Interviewer: The target is a bacterial DNA-binding protein, and the binder is an 84-residue minibinder.

Target sequence: MNELEEKKRKIILRWLQKEESDLKVAKHKLELPEPPTDAICFHCQQAVEKYLKAFLTFKDVRVKKIHDLEVLLNTCLEKDKEFEIIDRDKISSLSHYAVEIGYPDEFYIPSVEEAEDSFQIALKMKDFIFKKLGIKEDEVK

Starting binder sequence: SREIRREIARLIRRLEVSADLIEGEIQSLDDDDDEDYDEYFGKDDDDDEAANADYRRRKEILIAYMERYERLLARLIEALERRR

A model of the two together, with the target as the first chain:
């Protein structure tokens, strides 16, 4: 593996390791008696964003400073038509859980069902992206 | 009183969630300064200065909110300890 391909792999694995942590935190928080549903949805949104960026980085597509999930998904679809199986409406729903800076006590607080759905969306994206990248879970810790 | 302690504890938990969300957003912005990424793709010659300025401004706002929340948390924790 040449030096450039090793750098690309290092970037991707670092992102996937971060998102493994995000999903572990989301799962743990879902098990609390009063789950912090806004934090859970945020972690799930971050995971989905990074999984899409990891795929695009794998395809040598520059994605720095892009945080819009619909833009990322559209770009992935341009590179691989199999992304058509990803439910666009569900991916877009994750963007609605973003923190509104300046009004913390006026944040929309998702239901537990919404947080559970967000977690399942993130898990499905993880499985899809890991298969596309040919990366096994034991490579990310 | 016991009810006051319960309310203070609730506020602490809520502020901790808010701080976690803000910290996560700051980390998301910091990921855009990835040196390994810049080495692989090359630094973009056409980096939009307006976008870079907006990025820095958003980060500054988030840091200021984090500092405010940390101060509020410290005050609430102290208040809880005084009511033991």
């Amino acid at each position: 593996m040449n030096e450039l391909e090793e750098k690309k792999r290092k970037i991707i694995l670092r992102w996937l390791q971060k998102e493994e942590s995000d999903l572990k935190v989301a799962k743990h928080k879902l098990e609390l008696p009063e789950p912090p549903t806004d934090a859970i949805c945020f972690h799930c949104q971050q995971a989905v964003e990074k999984y899409l960026k990891a795929f695009l980085t794998f395809k040598d597509v520059r994605v720095k400073k892009i945080h819009d999930l619909e833009v990322l998904l559209n770009t992935c679809l341009e590179k691989d038509k199999e992304f058509e199986i990803i439910d666009r409406d569900k991916i877009s729903s994750l963007s609605h859980y973003a923190v509104e800076i300046g009004y913390p006590d006026e944040f929309y607080i998702p239901s537990v069902e919404e947080a559970e759905d967000s977690f399942q969306i993130a898990l499905k994206m993880k499985d899809f992206i890991f298969k596309k990248l040919g990366i096994k879970e034991d490579e990310v810790k | 009183s016991r009810e006051i302690r319960r309310e203070i504890a609730r506020l602490i938990r809520r502020l901790e969630v808010s701080a976690d969300l803000i910290e996560g957003e700051i980390q998301s912005l910091d990921d855009d300064d990835d040196e390994d990424y810049d080495e692989y793709f090359g630094k973009d010659d056409d980096d939009d200065e307006a976008a870079n300025a907006d990025y820095r401004r958003r980060k500054e706002i988030l840091i200021a909110y984090m500092e405010r929340y940390e101060r509020l948390l410290a005050r609430l924790i102290e208040a809880l300890e005084r009511r033991r």

Where do they meet?

Designer: The site is a broad, largely helical surface of the target, with lysines and arginines around Arg14 and Lys64 and nonpolar side chains at Ala39 and Phe42. All structures and outcomes here are computed predictions, unconfirmed by experiment.

Interviewer: What happens with glutamate in place of Phe41, in the binder's second helix?

Designer: Phe41 rests against target Thr57, Asp60, Val61 and Arg62. The mutant is a far poorer predicted binder, so the parent sequence, the best design so far, stays. No reliable complex emerges, but glutamate probably sacrifices nonpolar packing and brings a repelling charge near target Asp60.

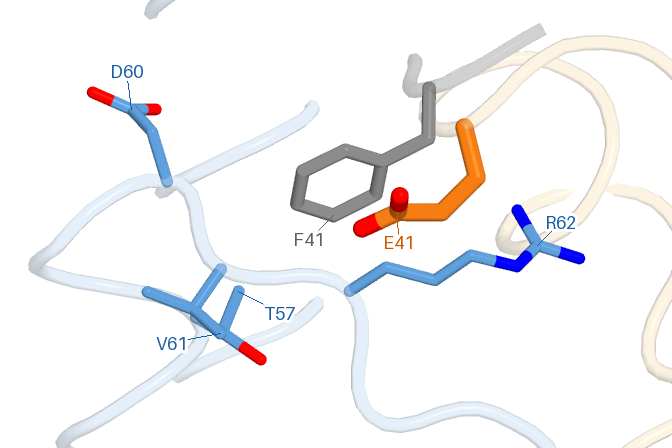
Glutamate (orange) in place of Phe41 (gray), with target Thr57, Asp60, Val61 and Arg62 in blue. Each close-up shows one of several predicted models, with close polar atoms joined by dashes; the description keeps to bonds found in a majority of the models.

Interviewer: And glutamate in place of Leu21, in the first helix?

Designer: Leu21 nestles among target Asp38, Ala39, Phe42 and Phe107. This is a poorer predicted binder and is dropped. Its placement is uncertain, though a carboxylate plausibly suits neither the nonpolar patch nor the aspartate beside it.

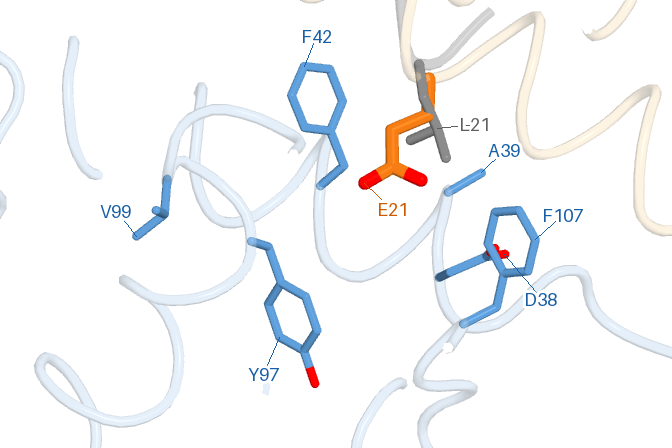
Glutamate in place of Leu21, with target Asp38, Ala39, Phe42 and Phe107.

Interviewer: What about tyrosines in place of Asp20 and Asp31?

Designer: These first-helix aspartates form salt bridges with target Lys29 and Lys50, respectively. The pair gives a poorer predicted binder and is set aside. The binder shifts, and neither tyrosine finds a lasting partner. Lost charge pairing may be responsible, but neither substitution can be blamed alone.

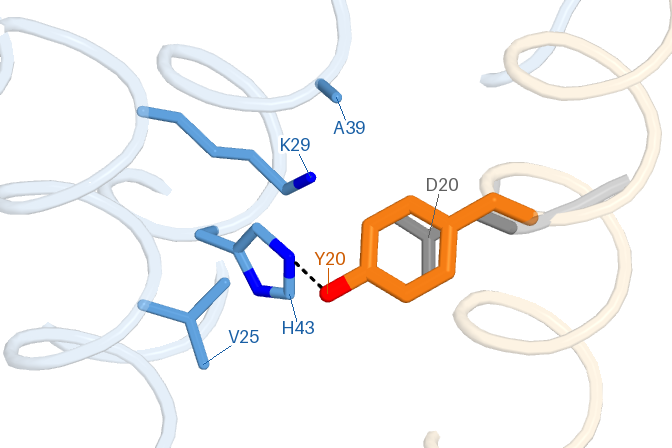
Tyrosine in place of Asp20, with target Val25, Lys29, Ala39 and His43.

Interviewer: Alanine in place of Val17, with glutamate in place of Asp36?

Designer: Val17, in the first helix, touches target Pro36. Asp36, in the second, pairs with target Lys10 and Arg14 and touches Ile11. Predicted binding is about unchanged, so the parent sequence stays. Alanine still meets the proline and glutamate keeps the arginine bridge, which may be enough.

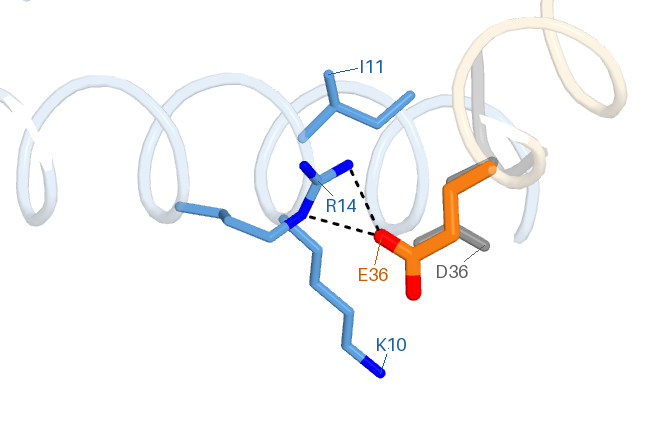
Glutamate in place of Asp36, with target Lys10, Ile11 and Arg14.

Interviewer: How does methionine in place of Phe41 fare?

Designer: Replacing the ring that lies against target Thr57 and Asp60 through Arg62 gives a comparable predicted binder, which is not adopted. Methionine keeps the packing on that loop and the backbone hydrogen bond to target Arg62, suggesting that nonpolar bulk matters more than aromaticity.

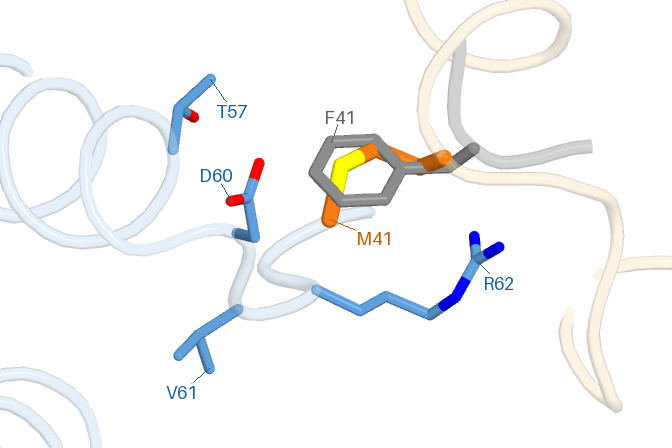
Methionine in place of Phe41, with target Thr57, Asp60, Val61 and Arg62.

Interviewer: And glycine in place of Asp20?

Designer: Asp20 pairs with target Lys29. The mutant is about as good a predicted binder, and the parent sequence stands. Glycine makes no consistent contact, so that salt bridge appears dispensable.

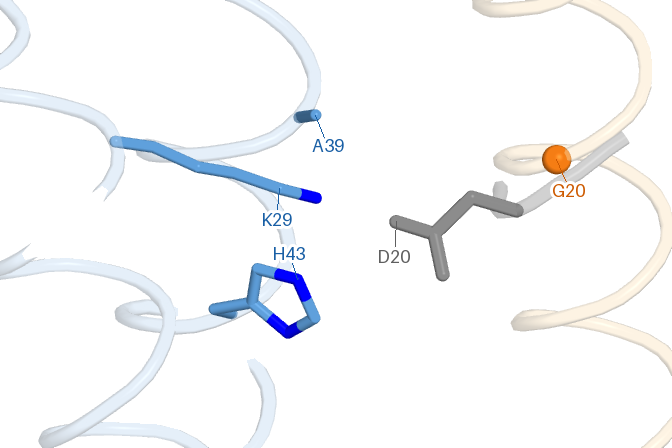
Glycine in place of Asp20, with target Lys29, Ala39 and His43.

Interviewer: What of tyrosine in place of Asp34, plus asparagine in place of Asp36?

Designer: Asp34, in a binder loop, pairs with target Arg14, while Asp36 pairs with both that arginine and target Lys10. The result is a poorer predicted binder, and it is discarded. There is no dependable structure to inspect, but removing both negative charges probably leaves this basic patch poorly matched.

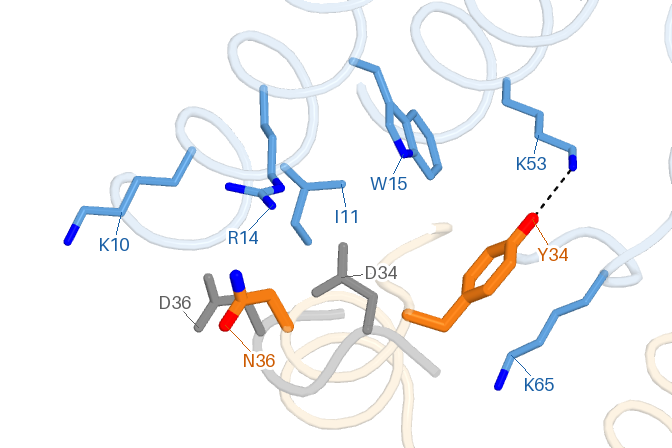
Tyrosine in place of Asp34 and asparagine in place of Asp36, with target Lys10, Ile11, Arg14 and Trp15.

Interviewer: Aspartate in place of Glu39?

Designer: Glu39 reaches from the second helix to form a salt bridge with target Lys7. Predicted binding hardly moves, and the parent sequence remains. The shorter acid loses the bridge, which therefore seems to contribute little.

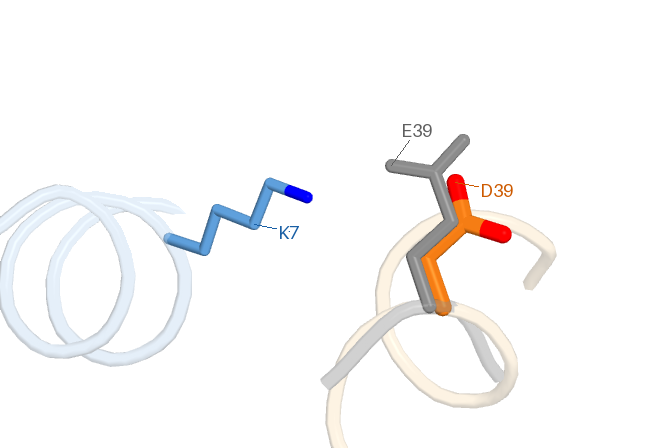
Aspartate in place of Glu39, with target Lys7.

Interviewer: How about lysine in place of the binder's Arg14, with alanine in place of Leu21?

Designer: That first-helix arginine pairs with target Asp38, and Leu21 covers the neighboring patch around target Phe42. This mutant is a poorer predicted binder and is not kept. Its position on the target is unresolved. Alanine may be too small, or lysine may pair less well, and the two effects cannot be separated.

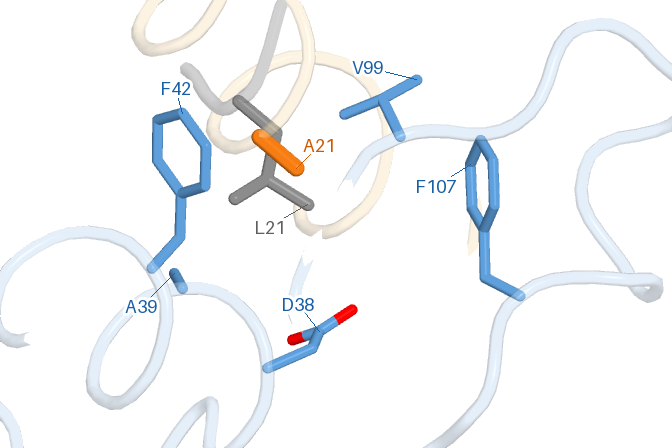
Alanine in place of Leu21, with target Asp38, Ala39, Phe42 and Phe107.

Interviewer: What does leucine in place of Glu25 do?

Designer: Glu25, in the first helix, only grazes target Phe42. The mutant is a better predicted binder and becomes the parent sequence. Leucine settles against the ring, probably extending the nonpolar contact made by Leu21 one turn away. Elsewhere, binder Asp31 trades target Lys50 for Lys18, and binder Arg58 meets target His67.

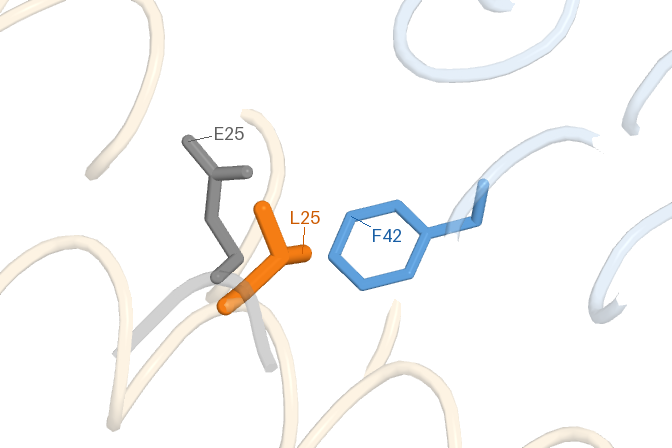
Leucine in place of Glu25, with target Phe42.

Interviewer: And arginine in place of Leu25, with serine in place of Asp36?

Designer: Leu25 lies on target Phe42, and Asp36 bridges to target Lys10 and Arg14. Together the substitutions make a poorer predicted binder, so neither is retained. The binder shifts, with arginine still against the ring and serine making only faint contact. The lost salt bridges or the charge beside a nonpolar patch could each be costly.

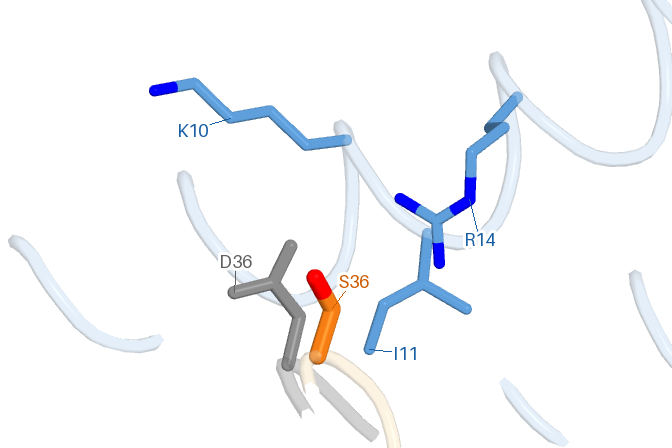
Serine in place of Asp36, with target Lys10, Ile11 and Arg14.

Interviewer: Methionine in place of Val17?

Designer: In this parent sequence, Val17 just brushes target Pro36, Asp38 and Ala39. The mutant is a poorer predicted binder, so valine stays. Methionine does lie against the proline, and the contacts do not explain the decline. Room for a long side chain may be limited.

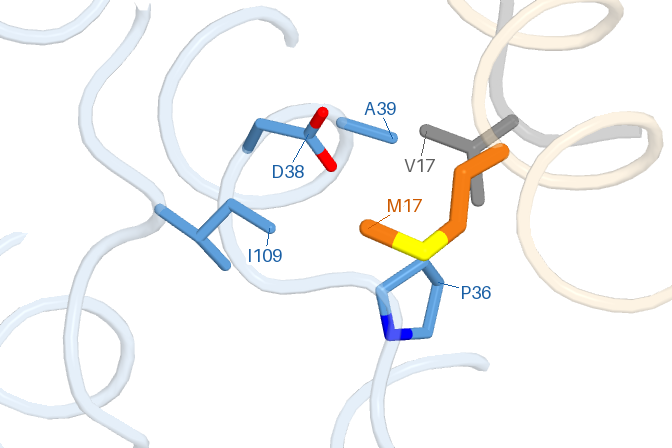
Methionine in place of Val17, with target Pro36, Asp38, Ala39 and Ile109.

Interviewer: What about tryptophan in place of Leu21, with lysine in place of the binder's Asp38?

Designer: Leu21 touches the target's Asp38 and Phe42, while binder Asp38, in the second helix, pairs with target Lys64. A poorer predicted binder results and is dropped. The binder moves, tryptophan lies toward target Val25, Lys29 and His43, and the new lysine scarcely meets target Lys64. Excess bulk and charge reversal are both plausible causes.

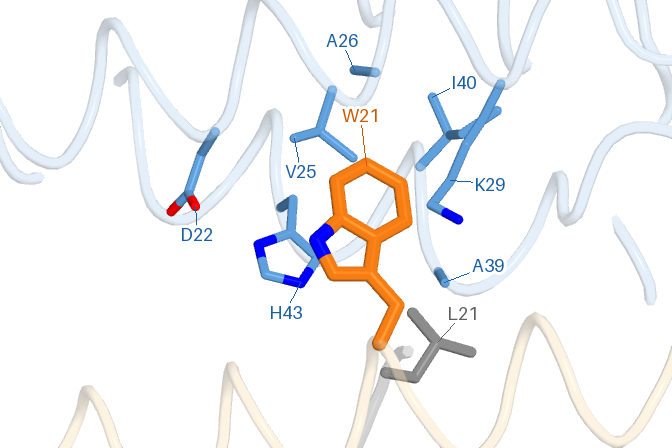
Tryptophan in place of Leu21, with the old binder overlaid on the new pose and target Val25, Lys29, Ala39 and His43 drawn.

Interviewer: Glutamate in place of Asp31, together with tyrosine in place of Phe41?

Designer: Asp31 touches target Trp15 and pairs with Lys18, and Phe41 sits against target Thr57 and Asp60 through Arg62. This is a similar predicted binder, leaving the parent sequence unchanged. Glutamate bridges to target Lys18 and Lys50 but approaches Glu49, so attraction and repulsion may cancel. Tyrosine keeps part of the packing and hydrogen-bonds to the backbone of target Thr57.

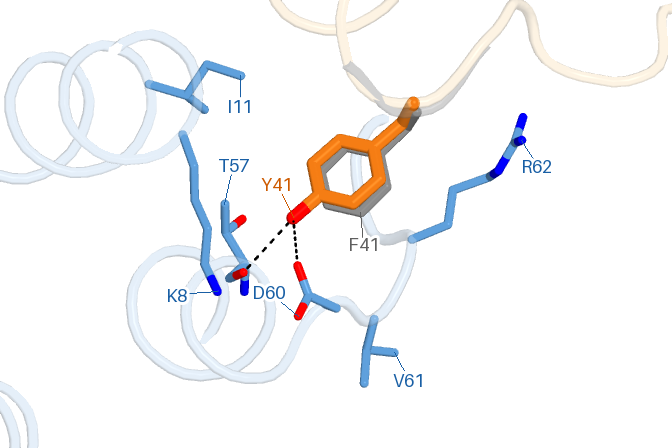
Tyrosine in place of Phe41, with target Thr57, Asp60, Val61 and Arg62.

Interviewer: How about isoleucine in place of Leu21, with glutamate in place of Asp36?

Designer: Leu21 contacts target Asp38 and Phe42, and Asp36 pairs with target Lys10 and Arg14. The mutant is a better predicted binder, and both substitutions enter the parent sequence. Isoleucine adds target Ala39 to the packing, glutamate lies along target Arg14 and pairs with it, and binder Arg58 gains a bridge to target Glu49. A closer nonpolar fit may help, though neither substitution appears alone.

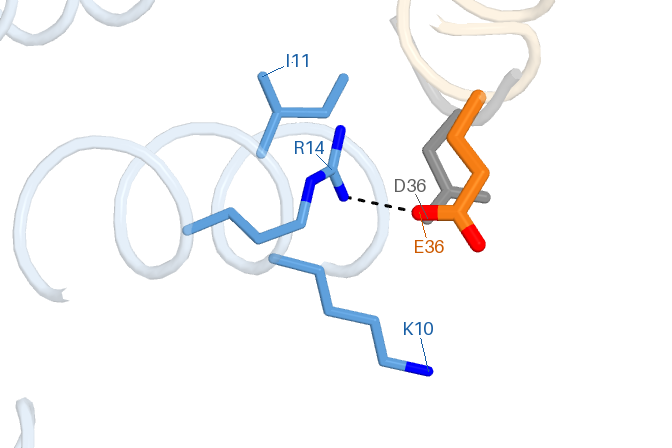
Glutamate in place of Asp36, with target Lys10, Ile11 and Arg14.

Interviewer: And alanine in place of Val17, with glutamate in place of Ala51?

Designer: Val17 now rests on target Pro36, while Ala51, in a binder loop, skims target Lys65 and Ile66. The pair yields a better predicted binder and is carried forward. Alanine makes only light contact, glutamate has no regular partner, and binder Arg13 gains packing against target Glu34. These contacts offer no clear explanation, and alanine at 17 was earlier part of a neutral pair.

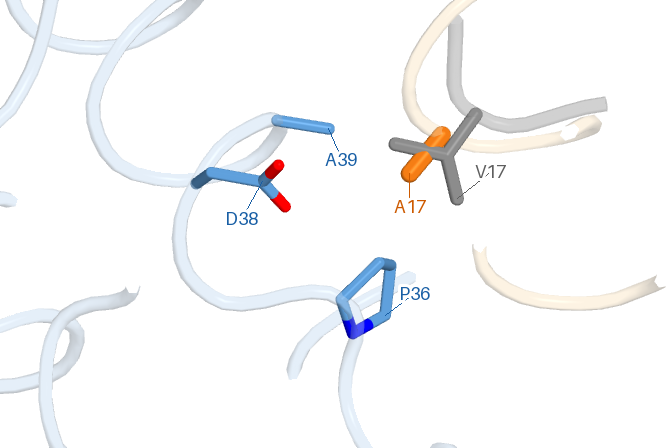
Alanine in place of Val17, with target Pro36, Asp38 and Ala39.

Interviewer: What happens with asparagine in place of Ile21 and lysine in place of Ser28?

Designer: Ile21 covers target Asp38, Ala39 and Phe42, and Ser28, also in the first helix, hydrogen-bonds to target His67. This is a far poorer predicted binder and is rejected. Asparagine hardly engages the patch, while lysine exchanges the histidine bond for a hydrogen bond to target Gln45 and a bridge to Glu49. The new polar contacts apparently cannot repay the combined losses.

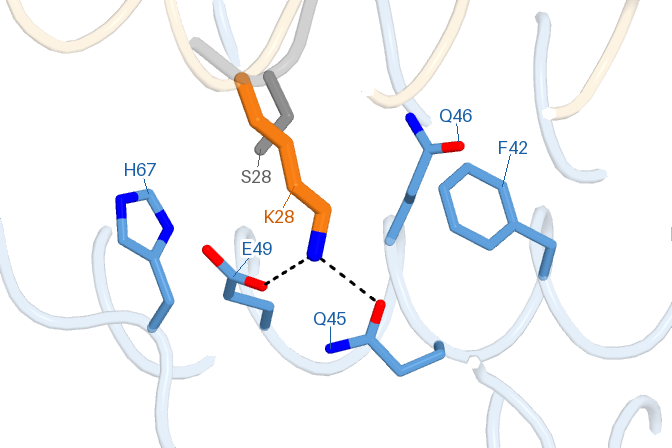
Lysine in place of Ser28, with target Phe42, Gln45, Glu49 and His67.

Interviewer: Which design is best overall?

Designer: It has alanine in place of Val17, isoleucine in place of Leu21, leucine in place of Glu25, and glutamates in place of Asp36 and Ala51. It is a far better predicted binder than the starting design, and its interface is modelled with confidence.

Final sequence: SREIRREIARLIRRLEASADIIEGLIQSLDDDDDEEYDEYFGKDDDDDEAENADYRRRKEILIAYMERYERLLARLIEALERRR

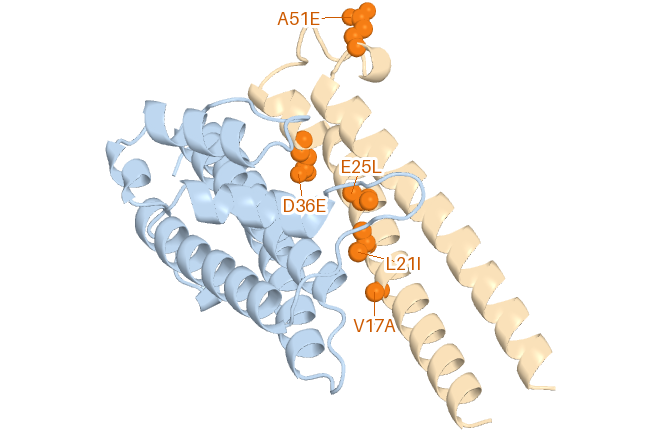
The final complex, with the target pale blue, the binder pale orange and the side chains that differ from the start as orange spheres.

Interviewer: So what does this target want from a binder?

Designer: The predictions favor two nonpolar anchors. One is medium-sized aliphatic side chains at binder positions 21 and 25, against target Phe42. The other is a bulky residue at 41, against the loop around target Val61, where phenylalanine, methionine and tyrosine all seem acceptable. Binder position 17 appears best kept small.

They also favor acids at binder positions 34, 36 and 38, facing target Arg14 and Lys64, although that evidence comes from paired substitutions. The modelled interface further relies on hydrogen bonds from binder Ser28, Asp32 and Tyr37 to the target loop from Val63 to His67, whereas the salt bridges from binder positions 20 and 39 look optional. The predictions argue against an acid in either anchor and, less directly, against stripping the acids that face the basic patches or putting a polar, tiny or very large side chain at 21.